The target is the head-tail connector protein from Lactobacillus, possibly just one domain of it.

Target sequence: MTDSTGVTVDDLRDYLASDAPDEFLQRLIDEAEYDAHHIVGDDIPIERCRQNRDFNQAVRILADYDNASRGAQDSQAHAYPRSFLYRMNQCKWTLRRNADGSE

Starting binder: SFSKEDASDFYVLMLRNFISVAKGKSKKVKKKLKKFMKSDALLYLRSTGIKNVKSPDEAFELMEKIGDEYIRKNKPEKLPVIEEFRRVLAQ

A model of the two together, with the target as the first chain:
Amino acid sequence: MTDSTGVTVDDLRDYLASDAPDEFLQRLIDEAEYDAHHIVGDDIPIERCRQNRDFNQAVRILADYDNASRGAQDSQAHAYPRSFLYRMNQCKWTLRRNADGSE
Amino acid sequence: SFSKEDASDFYVLMLRNFISVAKGKSKKVKKKLKKFMKSDALLYLRSTGIKNVKSPDEAFELMEKIGDEYIRKNKPEKLPVIEEFRRVLAQ
């Protein structure tokens, strides 16, 4: 399963229908990628994660969630939306399987 | 928020993904993959509001109990996934 380059500012802008500054959108992407990458496992290069369609959709979902909640902070650390959890479970195992693809 | 139905659905997803990677692997590899799956259970429970679970092992035990009970009572058509999970672990 391949994607080209991961979530870009233009991609997220279109997904959110947002007129927010590029720098703000890039921060949302970076923070979502950090969390998603950590869930996949730090031993898998982020470049490989960015080629996975489910990973990129999870990043969009989390960036959207964080954008929508930026004014109402939740004390529940790492309370992720259900759709993010489902996408992450899917890509985590696909990416792990491919990393072990020597056999 | 937490619901038993959604927890059972996520439990089935976890088992299906585990099976897809673990089938045919050595017992050592399957044991490592099971530990990897338990962290998914912890992440799910914490994200849905179950905060008193402290470890991946405890989380998986709770998800397993909830999922098995719910599926047997309400979604017996999903029992083959649970049975396949047990077979893959036993081999």
């Amino acid at each position: 399963m391949t994607d080209s380059t991961g979530v870009t500012v233009d991609d997220l802008r279109d997904y959110l229908a947002s007129d927010a500054p590029d720098e703000f959108l890039q921060r949302l992407i970076d923070e979502a990628e950090y969390d998603a990458h950590h869930i996949v496992g730090d031993d898998i290069p982020i470049e490989r994660c960015r080629q996975n369609r489910d990973f990129n959709q999870a990043v969009r979902i989390l960036a959207d969630y964080d954008n929508a909640s930026r004014g109402a902070q939740d004390s529940q650390a790492h309370a992720y939306p259900r759709s993010f959890l489902y996408r992450m479970n899917q890509c985590k195992w696909t990416l792990r399987r491919n990393a072990d693809g020597s056999e | 928020s937490f619901s038993k139905e959604d927890a059972s659905d996520f439990y089935v997803l976890m088992l299906r993904n585990f099976i897809s990677v673990a089938k045919g692997k050595s017992k050592k590899v399957k044991k490592k993959l099971k530990k990897f799956m338990k962290s998914d259970a912890l992440l799910y429970l914490r994200s849905t509001g179950i905060k008193n679970v402290k470890s991946p092992d405890e989380a998986f035990e709770l998800m397993e109990k909830i999922g098995d009970e719910y599926i047997r009572k309400n979604k017996p058509e999903k029992l083959p996934v649970i049975e396949e999970f047990r077979r893959v672990l036993a081999q």

Nothing here has been assayed: the structures and all effects on binding are computed predictions.

The first design carries D9N, N17E and S47K. Predicted verdict: a much poorer binder. In the starting binder, N17 on helix 1 hydrogen-bonds to target N89 and lies against W93, while S47 on helix 2 bonds to the target backbone at H78 and Y80. The variant docks differently: K47 pairs with target D42, N9 meets Y34, and E17 only grazes I39 and Y80. The new salt bridge apparently cannot replace the old arrangement, and the starting binder remains the working design.

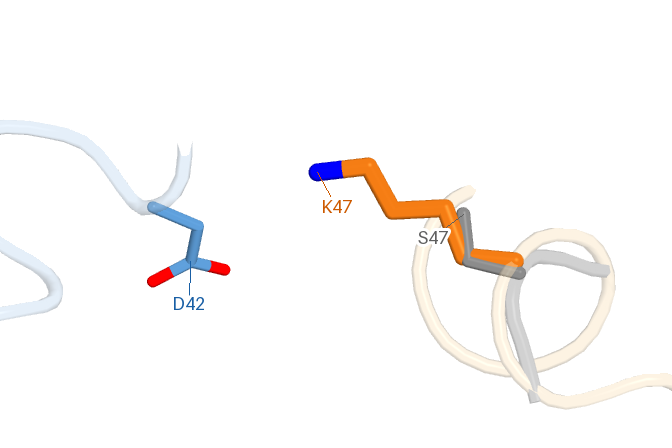
S47K near target D42, with the old binder laid onto the new pose; old side chains are gray, new ones orange and target residues blue. Throughout, dashed lines are the polar contacts of just the one model drawn; only those that persist from model to model count as bonds in the text.

With D9A, L13M and L33R, predicted affinity falls steeply. Binder D9 hardly reaches the target, but L13 rests on target Y86 and N89, and L33 on W93. The variant has no reliable placement. Trading leucine for a charged side chain beside the tryptophan is one possible cause.

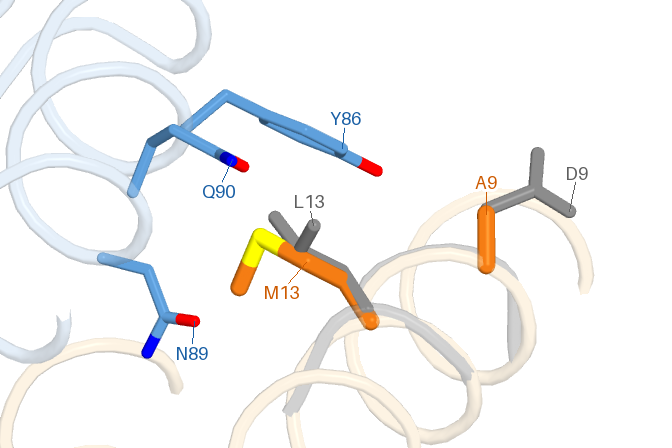
L13M and D9A overlaid on the earlier pose, with target Y86, N89 and Q90.

The D9Y, F18H, S39L variant's engagement is expected to fade sharply. Binder F18 lies against target W93, and S39 hydrogen-bonds to K92. Histidine offers a smaller, more polar ring, and leucine has no hydroxyl. Either might matter, but no dependable pose emerges to show which.

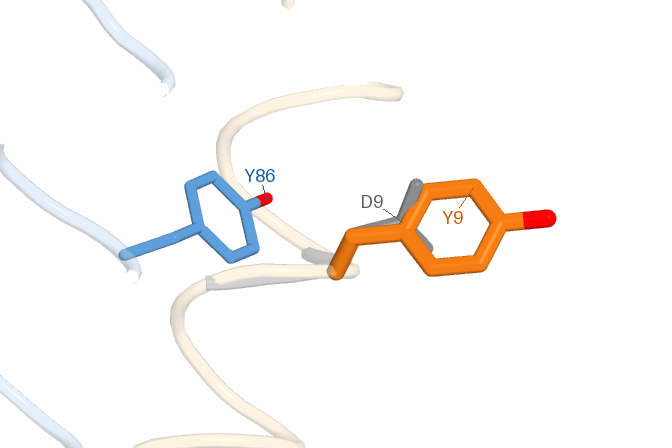
D9Y overlaid on the earlier pose, beside target Y86.

Next come D9K, F10S and L13M. Predicted verdict: severely impaired. Binder F10 covers target L85, Y86 and N89, with L13 alongside. Serine would leave much of that surface bare, which may explain why the model cannot settle on a complex.

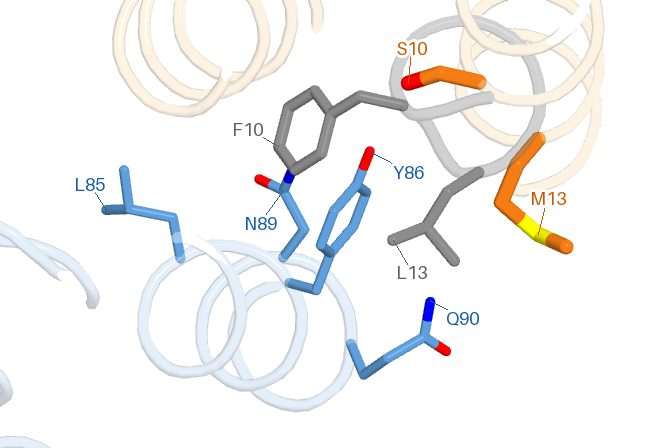
L13M and F10S with target L85, Y86, N89 and Q90.

Through S8A, F36E and M37L, the binder's predicted affinity rises. Binder F36 lay against target K92 and W93. E36 keeps that packing, extends it to R96, and gains a salt bridge and a backbone hydrogen bond with K92. Glutamate plausibly suits the site because its methylenes can pack while its tip meets a positive charge. L37 touches target W93 as methionine did, position 8 stays off the interface, and binder S47 loses its bond to target Y80. The credit cannot be divided, and all three mutations enter the working design.

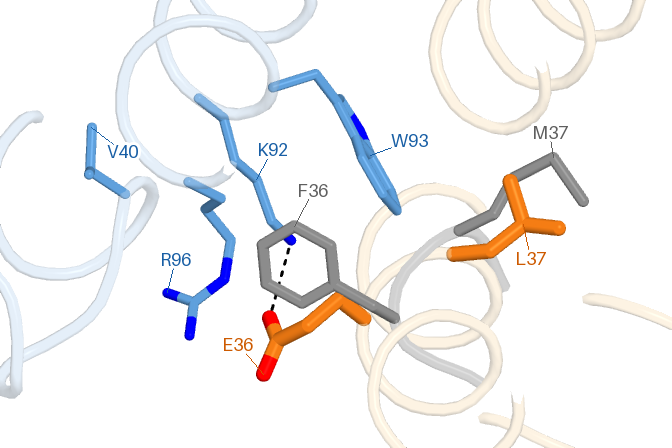
F36E and M37L with target V40, K92, W93 and R96.

For F10L, N17Q and V21R, modelled engagement drops heavily, with no trustworthy pose. Leucine removes the ring at binder position 10, and glutamine lengthens the amide that bonded to target N89 and Q90. Binder V21 sits against target W93 and R97, where another arginine could bring crowding and repulsion.

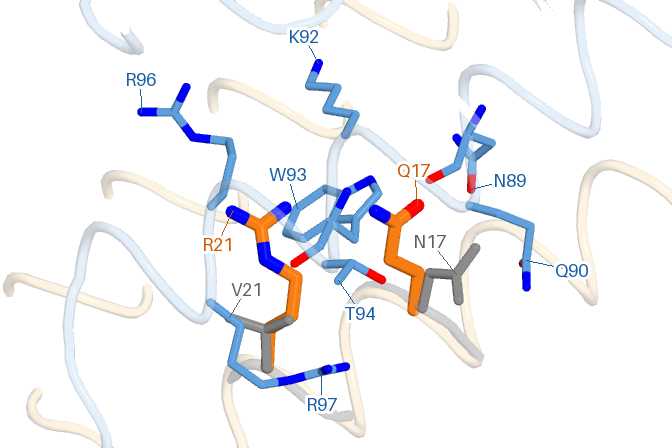
N17Q and V21R overlaid on the earlier pose, with target N89, K92, W93 and R97.

The next design has F10N, L13A and D40N. Predicted verdict: far weaker. Binder D40 hydrogen-bonds to target N89 and W93 and forms a salt bridge with K92. Asparagine keeps its shape but not its charge, while the other mutations strip nonpolar surface from helix 1. Any of these could account for the lack of a credible complex.

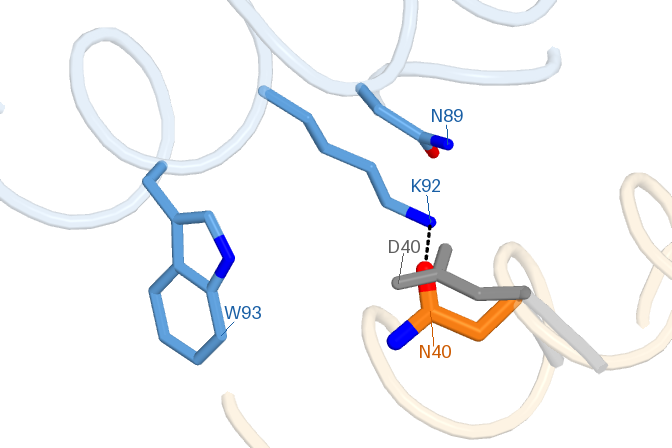
D40N with target N89, K92 and W93.

Introducing K25Y, L33I and S39Q lowers predicted affinity greatly. I33 still meets target W93, and binder positions 25 and 39 have little contact before or after. The losses appear elsewhere: binder F18 leaves target W93, S20 loses its hydrogen bond to R97, and E36 its backbone bond to K92. Perhaps the branching of isoleucine shifts the helices, but the cause is not isolated.

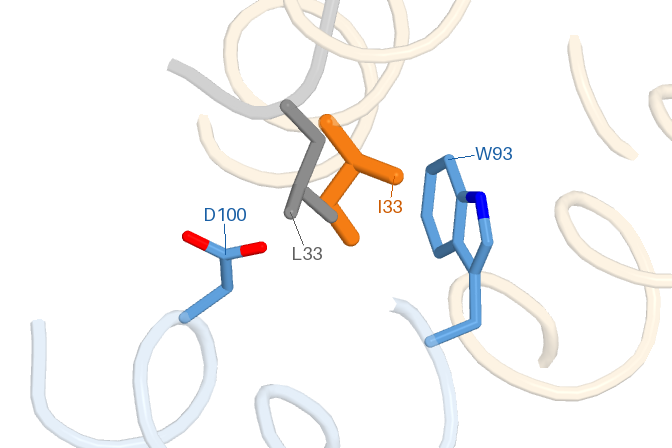
L33I with target W93 and D100.

The F18Y, L37W variant's engagement is predicted to weaken. Both original residues touch target W93. W37 still does, but Y18 and binder L33 lose contact, and E36 gives up its backbone bond to target K92. New contacts from binder L13 to target Q90 and from N17 to the N89 backbone do not compensate. The space around the tryptophan may be too tight for the added bulk.

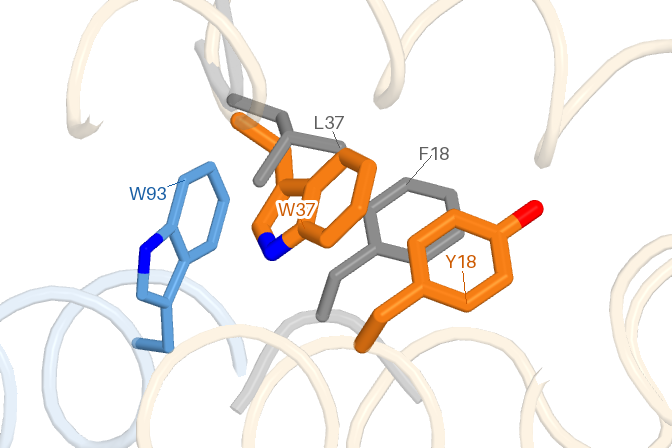
L37W and F18Y around target W93.

Now take S1A, L37A and D40E. Predicted verdict: much worse, with no convincing placement. Binder S1 bonds to target R82 through backbone, which alanine could also do. A37 offers less surface to target W93, and E40 keeps its charge but reaches farther, possibly overshooting the site that aspartate fits.

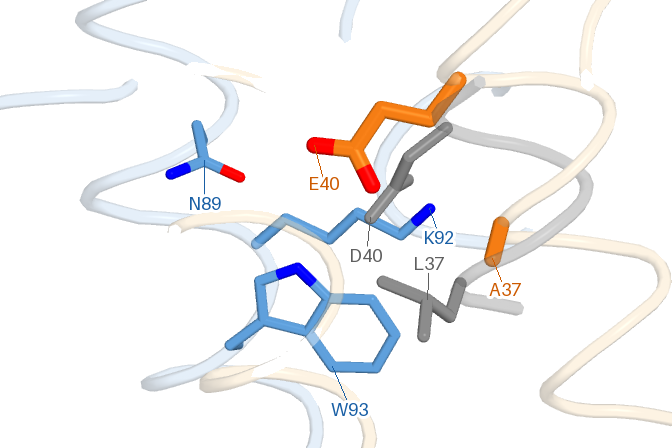
D40E and L37A with target N89, K92 and W93.

With L13A and K25A, predicted affinity falls a long way. Neither residue at binder position 25 makes steady contact here, but A13 only brushes target Y86 and N89, where leucine packed. Binder N17 and D40 both lose their hydrogen bonds to target N89, and E36 its backbone bond to K92. This suggests that L13 helps hold the polar contacts in register.

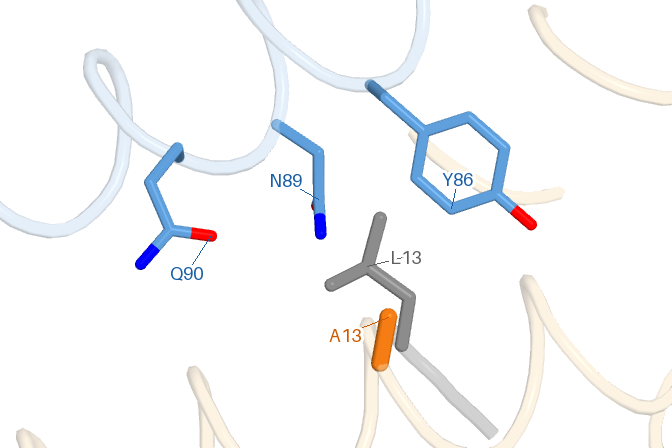
L13A with target Y86, N89 and Q90.

Engagement of the D9M, V21T, K51D variant is expected to fade badly. Threonine puts a hydroxyl where binder V21 meets target W93 and R97, and aspartate shortens and reverses the charge of K51, which hydrogen-bonds to target Q76. The pose is too uncertain to separate these effects.

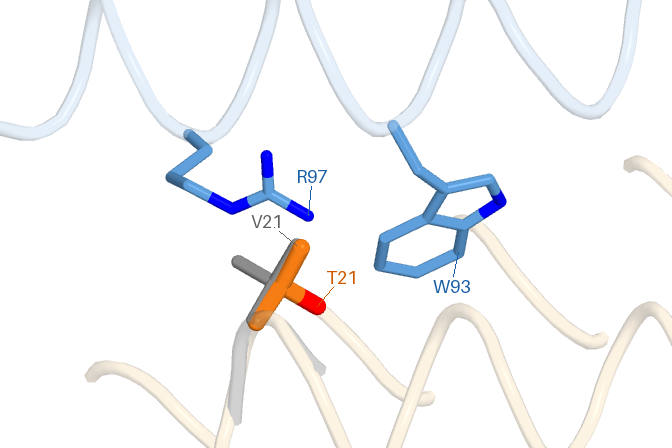
V21T overlaid on the earlier pose, with target W93 and R97.

Another design combines L13Q, N17L and D40A. Predicted verdict: greatly impaired, without a reliable pose. All three binder positions contact target N89. The packing residue becomes polar and the hydrogen-bonding residues become nonpolar, which probably leaves the target's amide poorly matched.

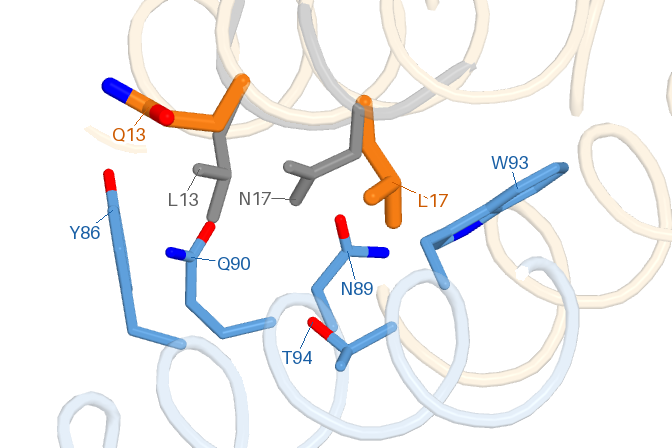
N17L and L13Q overlaid on the earlier pose, with target Y86, N89, Q90 and W93.

Under L13I, E36W and S39A, predicted affinity declines. W36 spreads onto target V40 and G41 and keeps glutamate's packing, but cannot form the salt bridge with K92. I13 holds target Y86 and loses N89, while A39, like serine, scarcely reaches K92. A broader contact seems not to repay these losses.

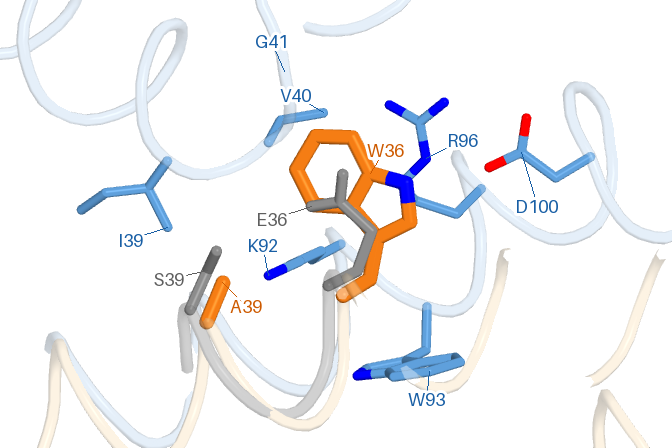
E36W and S39A with target V40, G41, K92, W93 and R96.

The F10Y, D40N, Y44L variant's modelled engagement drops steeply, and its placement is unresolved. Binder F10 and Y44 both rest on target L85; one gains a hydroxyl and the other loses its ring. D40N again removes the charge facing target K92, a recurring suspect, though never changed alone.

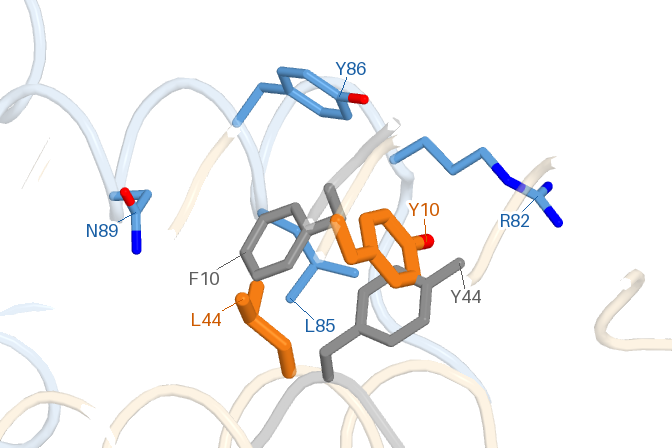
F10Y and Y44L overlaid on the earlier pose, with target R82, L85, Y86 and N89.

Consider D6E with S39K. Predicted verdict: an improved binder. E6 keeps the salt bridge to target R82 but not aspartate's packing against it, and binder T48 now packs on that arginine. K39 only skims target K92, as serine did. These contacts do not clearly explain the gain. Both mutations join the working design.

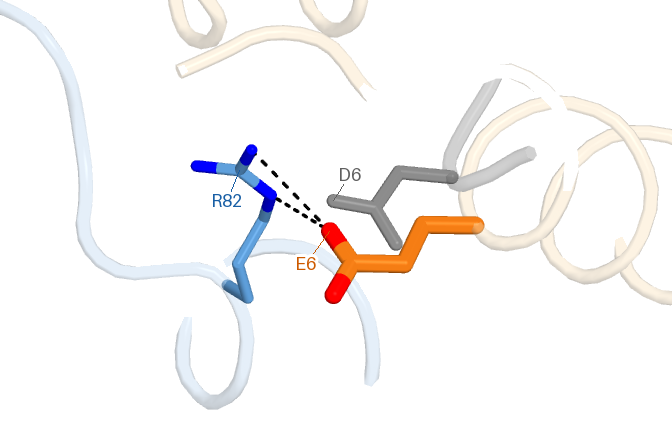
D6E beside target R82.

With K32M and K78E, predicted affinity holds about steady. Binder K32 pairs with target D100 but also sits near the positive R96. Methionine gives up both, so the lost attraction and repulsion may cancel. Binder position 78, on helix 4, stays clear of the target. Neither mutation is kept.

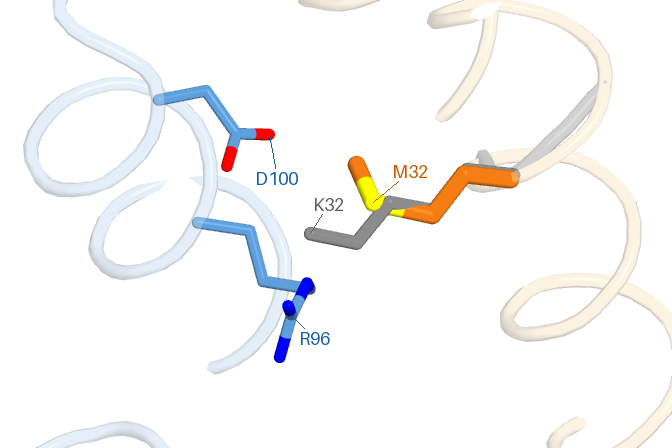
K32M with target R96 and D100.

Engagement of the K32M, T48S, K78E variant is likewise predicted to stay level. Without threonine's methyl group, S48 barely reaches target R82, but binder Y44 now packs against it and hydrogen-bonds to it, perhaps making up the difference. The working design is unchanged.

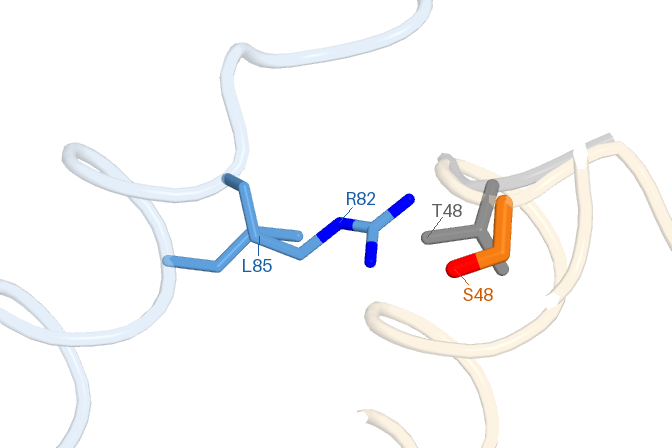
T48S with target R82 and L85.

Then come E6D, V29I and K34L. Predicted verdict: an equivalent binder, so these are not adopted. D6 retains the salt bridge to target R82, regains packing there and hydrogen-bonds to Y86. Binder position 29 shifts from grazing target E103 to grazing D100, and position 34 makes no steady contact. Either acid appears to serve at position 6, so the earlier gain cannot simply be credited to D6E.

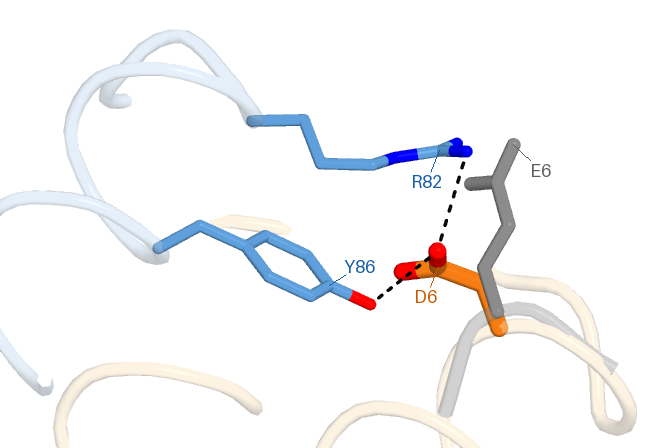
E6D with target R82 and Y86.

The best design overall carries D6E, S8A, F36E, M37L and S39K. It has a confidently modelled interface and is predicted to bind far better than the starting binder.

Final sequence: SFSKEEAADFYVLMLRNFISVAKGKSKKVKKKLKKELKKDALLYLRSTGIKNVKSPDEAFELMEKIGDEYIRKNKPEKLPVIEEFRRVLAQ

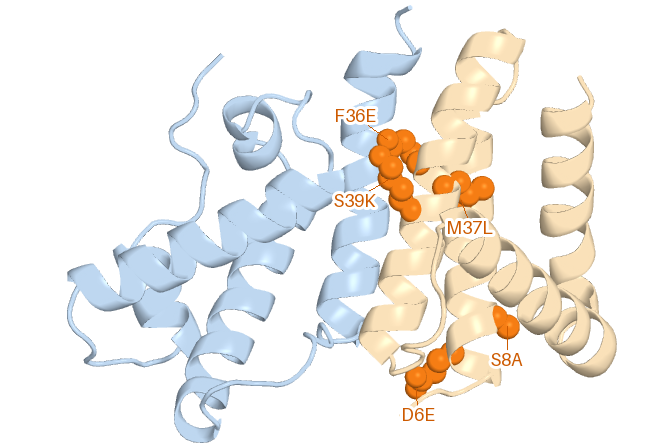
The final complex, with the target pale blue, the binder pale orange and the side chains that differ from the start as orange spheres.

The predictions favor a binder whose first two helices lie along the target helix running from R82 to R97. Target W93 is best surrounded by the nonpolar binder residues F18, V21, L33 and L37, while target L85 and Y86 are covered by F10, with help from L13, L43 and Y44. Among these sit short polar side chains: binder N17 and D40 bond to target N89, and D40 also to W93. The target's positive charges favor acids, with binder D40 and E36 at K92 and either aspartate or glutamate at position 6 facing R82. Binder positions 32, 34, 48 and 78 tolerate the substitutions tried.

The predictions argue against shrinking F10 or L13, changing the length or charge of D40, replacing N17, and adding bulk or polarity at the nonpolar positions around target W93. Because every design changes several residues together, these preferences are inferences from combinations.